# Mutating a helical minibinder against a transglycosylase SLT domain protein

The target is a transglycosylase SLT domain-containing protein from the bacterial family Ectothiorhodospiraceae. The sequence used here may represent one domain of it.

Target sequence: MRAALAAGLALTLATQAVAGVPEGYHRVAQAEGVPADVLYALAAAESGARLSTGAARPWPWTLNVGGRPERYRTYREALDALERHLAAGKRNIDIGLMQVNWRWHEARLQDPARALDPYRNLRIGAAILREQYERSGHWLEASGLYHAPSNTTNAARHRARVQHHLEALP

Starting minibinder, 83 residues: MSRRERKRRELEEAEEELIYRANGFDMLLDIFLQNLREFLRSRSGRRERRKMREILDLEFEQVVESFEDLERQRAKVRRIARR

The site on the target combines aromatic and proline rings (Pro22, Trp59, Pro60, Tyr75, Pro118 and Tyr119) with charged side chains, among them Arg57, Arg73, Arg76, Arg114 and Asp117. The binder meets this surface with helices 1 and 2.

All structures and binding effects described here are computed, not measured. Each variant is compared with the baseline, the best design up to that point.

## 1. I31E

Ile31, in binder helix 1, rests against target Pro22. Replacing it with glutamate is predicted to destabilize the complex greatly.

Glu31 only grazes target Pro22, Tyr40, Arg57 and Pro58, and the binder shifts. Its Tyr20 leaves target Tyr75, Ala113 and Arg114 for Tyr119 and Arg120, while its Glu17 forms a salt bridge with that same Arg120. A carboxylate is costly to strip of water and probably suits the nonpolar proline ring poorly. The starting design remains the baseline.

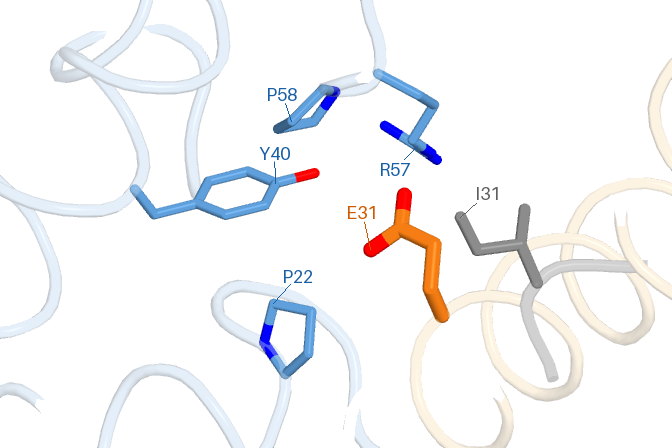
I31E, with the old side chain in gray, the new one in orange, and target Pro22, Tyr40, Arg57 and Pro58 in blue. The close-ups each come from a single predicted structure, whose polar contacts are dashed; the text counts only contacts that most of the models share.

## 2. I55Y

In helix 2, tyrosine replaces binder Ile55, which contacts target Thr53. A large destabilization is predicted, and the mutation is dropped.

Tyr55 merely brushes target Leu51 and Trp59. The binder moves, with its Glu17 and Tyr20 changing partners as they do in I31E. The long aromatic side chain may not fit where the compact isoleucine sits.

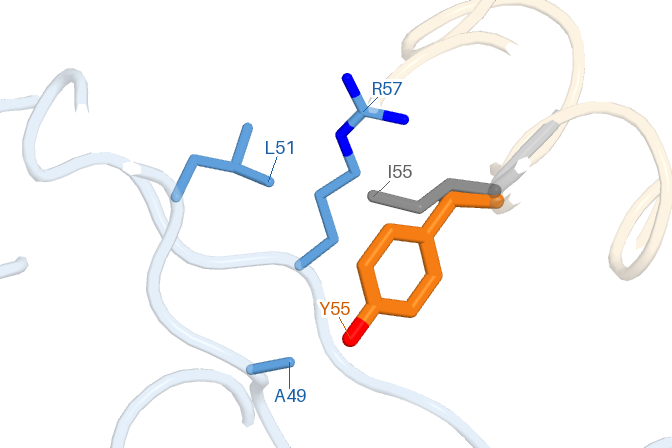
I55Y near target Ala49, Leu51 and Arg57, with the old binder superimposed on the new pose.

## 3. E17F

Binder Glu17, in helix 1, makes only glancing contact with target Tyr75, Leu79 and Ala113. Phenylalanine here is predicted to destabilize the complex severely.

The variant cannot be placed on the target with confidence, so no contacts explain the loss. Nearby nonpolar residues are evidently no guarantee that an aromatic ring will help. Glu17 stays.

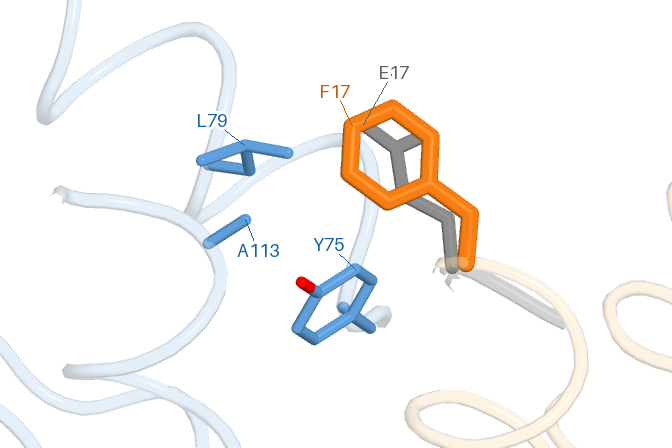
E17F beside target Tyr75, Leu79 and Ala113.

## 4. L28F

This mutation enlarges Leu28 of binder helix 1, which lies against target Trp59 and Pro60. It is predicted to destabilize the complex, so leucine is retained.

Phe28 keeps both partners and adds target Trp61. In helix 2, however, binder Glu65 and Asp69 lose their packing against target Arg73 and Thr74, respectively. The larger ring may gain its local contact at the expense of the neighboring helix's fit.

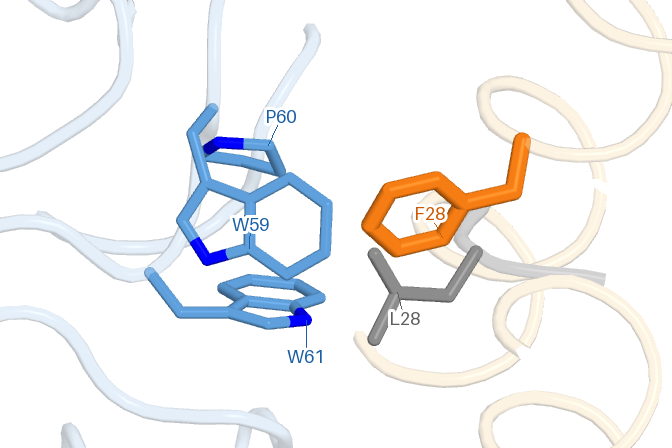
L28F with target Trp59, Pro60 and Trp61.

## 5. R21W

Arg21 of binder helix 1 lies against target Tyr75 and Arg76, bringing two positive charges close together. Exchanging it for tryptophan is predicted to be strongly destabilizing.

No reliable binding arrangement emerges. One possibility is that the flexible arginine supplies packing that a rigid indole cannot, and that this outweighs any relief from repulsion. The baseline is unchanged.

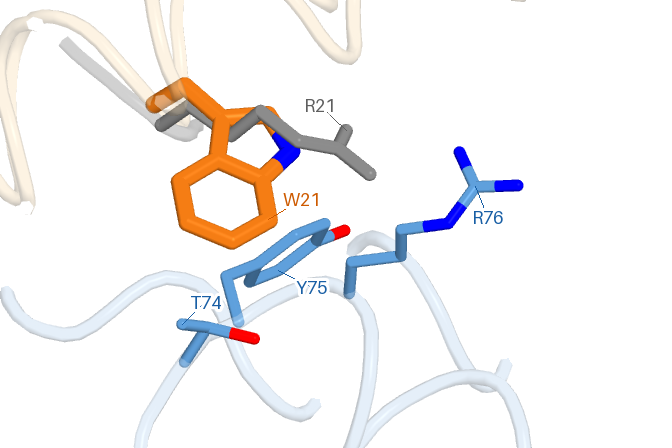
R21W superimposed on the earlier design's pose, with target Thr74, Tyr75 and Arg76.

## 6. L28Y

Binder Leu28, the partner of target Trp59 and Pro60, now becomes tyrosine. The predicted complex is far less stable, and the variant is set aside.

Tyr28 contacts target Trp61 and Pro118 instead, and the binder shifts, its Glu17 and Tyr20 again turning to target Arg120. Both aromatic replacements fare worse than leucine, suggesting limited room. The hydroxyl may add a further penalty through its length and its need for a hydrogen-bond partner.

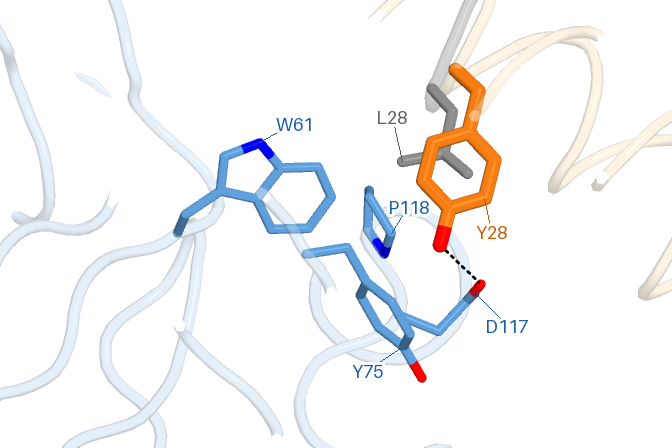
L28Y among target Trp61, Tyr75, Asp117 and Pro118, with the old binder overlaid on the new pose.

## 7. D30K

Asp30 in binder helix 1 hydrogen-bonds to the backbone of target Glu23 and Gly24. Reversing its charge with lysine is predicted to destabilize the complex.

Lys30 loses those bonds and sits near the positive charge of target Arg27. Packing also lapses between binder Ile55 and target Thr53, and between binder Glu65 and target Arg73. Aspartate is kept, and probably suits this spot because it can accept hydrogen bonds from backbone amides, which the lysine side chain cannot.

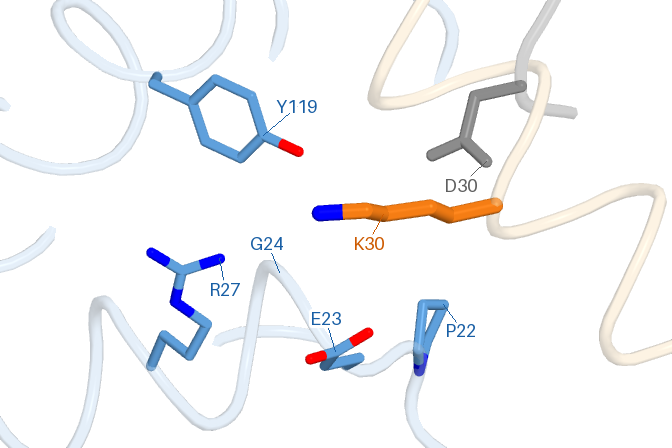
D30K with target Pro22, Glu23, Gly24, Arg27 and Tyr119.

## 8. E54Q

Glutamine removes the charge of binder Glu54, a helix 2 residue that just reaches target Thr53. The prediction is a less stable complex, and the mutation is not adopted.

Gln54 makes the same faint contact, so the interface offers no clear explanation. The charge may matter at longer range or within the binder itself.

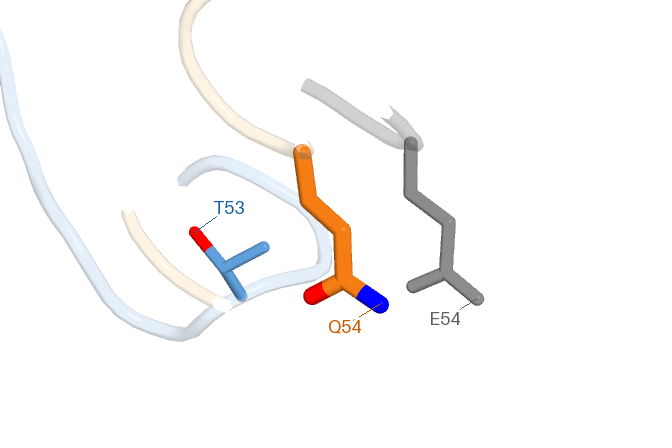
E54Q next to target Thr53.

## 9. Q34T

Binder Gln34, in helix 1, skims target Ala19, Gly20 and Val21. Shortening it to threonine is predicted to stabilize the complex.

Thr34 settles against target Gly20 and Pro22, and binder Asp30 gains packing with target Glu23. A short, branched side chain probably lets the helix fit this loop more closely. The Q34T variant becomes the baseline.

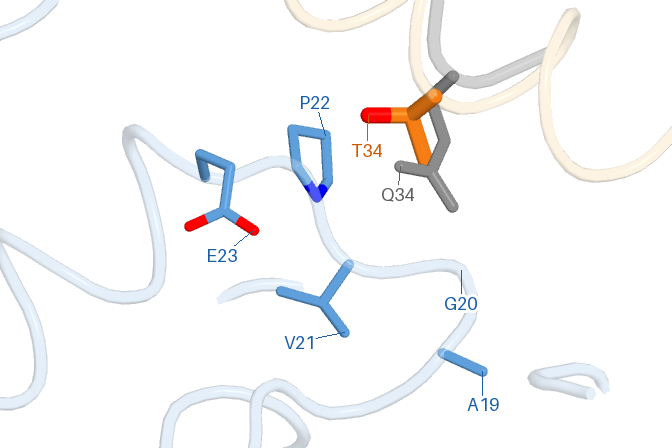
Q34T along target Ala19, Gly20, Val21, Pro22 and Glu23.

## 10. D69I

In the new baseline, Asp69 of binder helix 2 contacts target Thr74 and forms a salt bridge with target Arg76. Isoleucine in its place is predicted to destabilize the complex sharply.

The binder's position becomes uncertain, leaving no new contacts to interpret. Losing a negative charge beside the arginine is a plausible cause. Asp69 is retained.

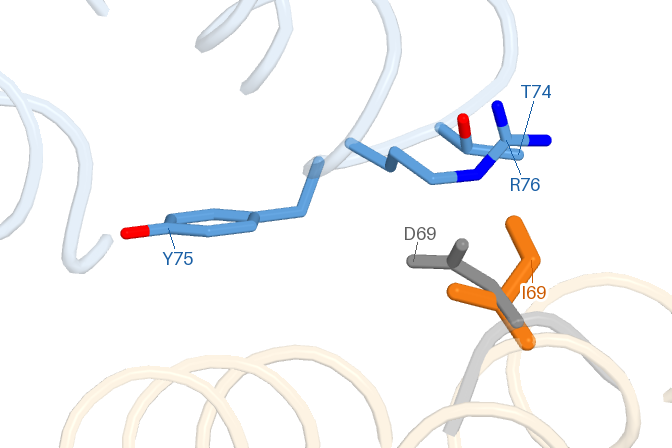
D69I overlaid on the earlier design's pose, with target Thr74, Tyr75 and Arg76.

## 11. N23S

Serine replaces Asn23 of binder helix 1, which hydrogen-bonds to target Asp117 and nestles against Asp117, Pro118 and Tyr119. Predicted stability falls steeply, and the baseline stands.

Ser23 hardly reaches target Asp117 and Tyr119, and the binder shifts. Its Tyr20, Asp26 and Leu33 gain interactions with target Arg114, Arg27 and Leu9, respectively, while its Ile55 and Asp69 lose their packing against target Thr53 and Thr74. Serine appears too short to provide asparagine's combination of hydrogen bonding and close fit.

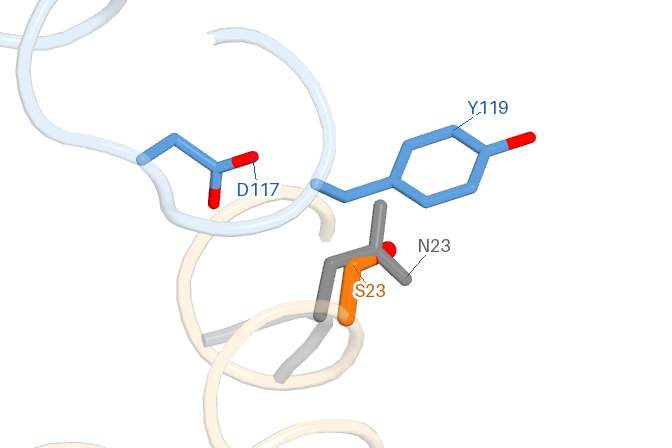
N23S with target Asp117 and Tyr119, the old binder superimposed on the new pose.

## 12. D69N

Asparagine preserves the approximate shape of binder Asp69, which touches target Thr74 and pairs with target Arg76, but removes its charge. This is predicted to destabilize the complex greatly.

The binder adopts a different pose in which Asn69 has no persistent target contact. Since neither a nonpolar residue nor a close polar analogue substitutes for aspartate, the charge itself probably matters. The mutation is discarded.

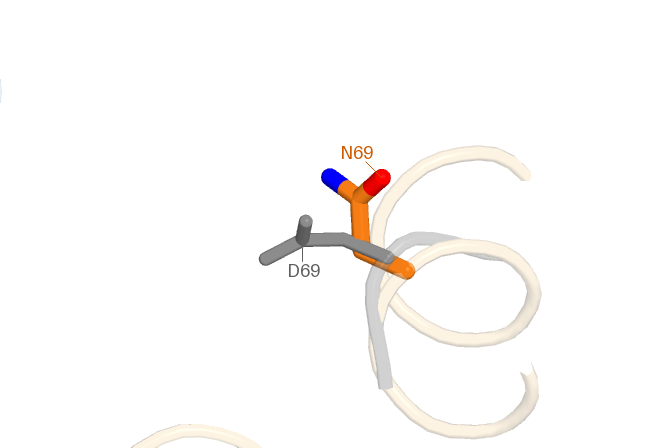
D69N with the old binder overlaid on the new pose and no target residue near enough to draw.

## 13. E54L

Binder Glu54, which lightly touches target Ser52 in the current baseline, becomes leucine. A major destabilization is predicted, so glutamate stays.

The variant has no dependable placement on the target. The result fits a role for the charge, although such a slight original contact cannot account for it.

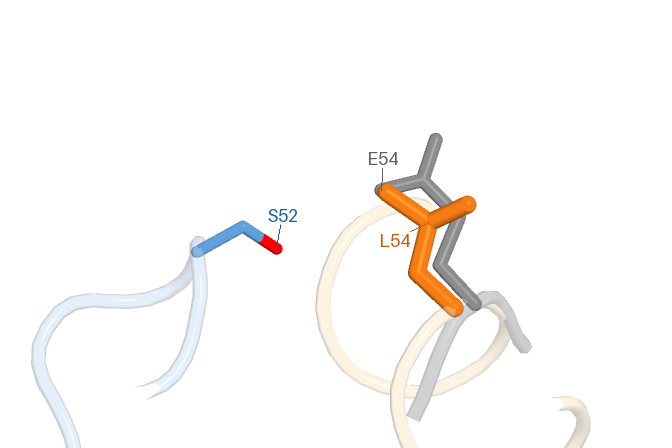
E54L superimposed on the earlier design's pose, beside target Ser52.

## 14. E54A

Alanine trims away most of binder Glu54, at the fringe of the interface by target Ser52. This too is predicted to destabilize the complex strongly and is not carried forward.

Ala54 makes no lasting contact with the target, and the binder moves. Glutamine, leucine and alanine differ in size and polarity but all lack the carboxylate, which suggests an indirect contribution from that group.

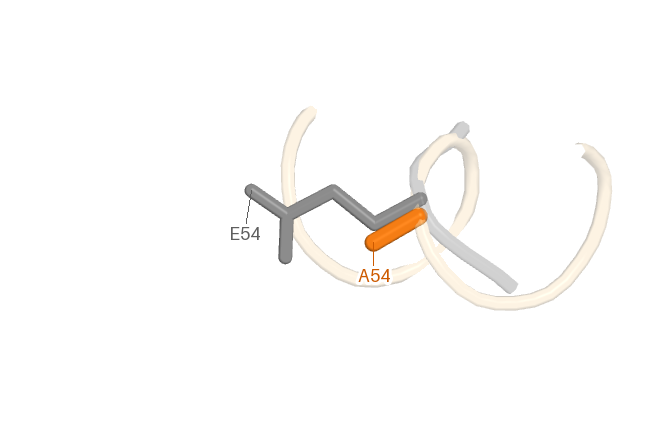
E54A with the old binder superimposed on the new pose and no target residue within drawing range.

## 15. I31T

Threonine replaces binder Ile31, which lies against target Pro22, keeping the branched shape in a smaller, more polar form. The mutation is predicted to stabilize the complex greatly.

Thr31 only grazes the proline, but binder Leu29 and Leu33 now both pack against target Leu9. The benefit thus seems indirect: less bulk may let helix 1 seat better, without the charge that glutamate brings to this position. The baseline now carries I31T+Q34T.

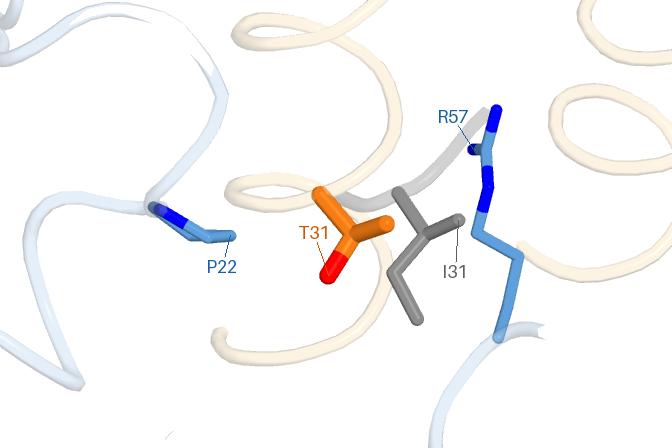
I31T with target Pro22 and Arg57.

## 16. E38F

Glu38 of binder helix 1, in marginal contact with target Pro170, becomes phenylalanine. The predicted stability of the complex is essentially unchanged.

Phe38 packs against that proline and binder Ile55 gains target Ala55, but binder Leu29 loses target Leu9. These changes may offset one another, and the mutation is not kept.

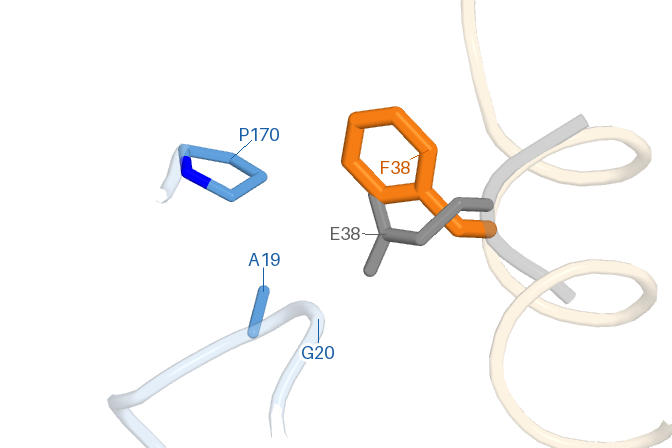
E38F near target Ala19, Gly20 and Pro170.

## What the target asks of a binder

The best design is I31T+Q34T, whose complex is predicted to be far more stable than that of the starting binder.

Final sequence: MSRRERKRRELEEAEEELIYRANGFDMLLDTFLTNLREFLRSRSGRRERRKMREILDLEFEQVVESFEDLERQRAKVRRIARR

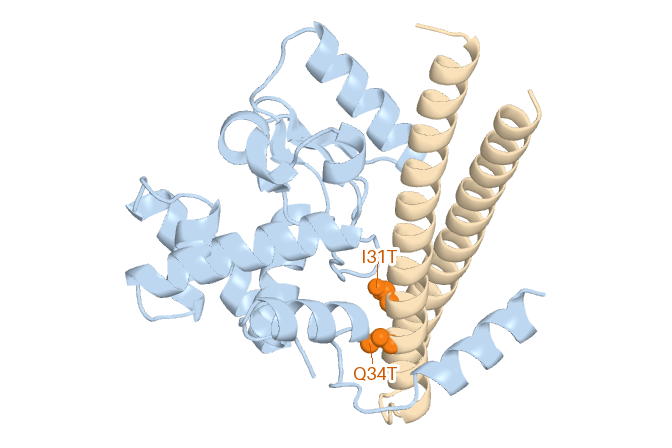
The final complex, with the target in pale blue, the binder in pale orange and the I31T+Q34T side chains as orange spheres.

Helix 1 carries much of the modelled interface. Binder Tyr20 and Arg21 lie against target Tyr75, binder Met27 covers target Leu97, Pro118 and Tyr119, and binder Leu29 and Leu33 meet target Leu9. Binder Asp26 hydrogen-bonds to target Tyr119. Across both helices, binder Glu16, Glu59 and Glu65 form salt bridges with target Arg114, Arg57 and Arg73, respectively. Of these binder positions, only 21 is tested by mutation.

In helix 1, the predictions favor small, branched threonines at 31 and 34 near target Pro22, and leucine at 28 against target Trp59 and Pro60. They also favor asparagine at 23 for its bond to target Asp117, and aspartate at 30 for the target backbone. In helix 2 they favor compact isoleucine at 55 and acidic residues at 69 and 54, although the role of 54 remains unexplained.

The predictions argue against the aromatic replacements tried at binder positions 17, 21, 28 and 55, a positive charge at 30, a negative charge at 31, and neutralizing 54 or 69. Overall, they favor close fit and intact polar interactions over added hydrophobic bulk.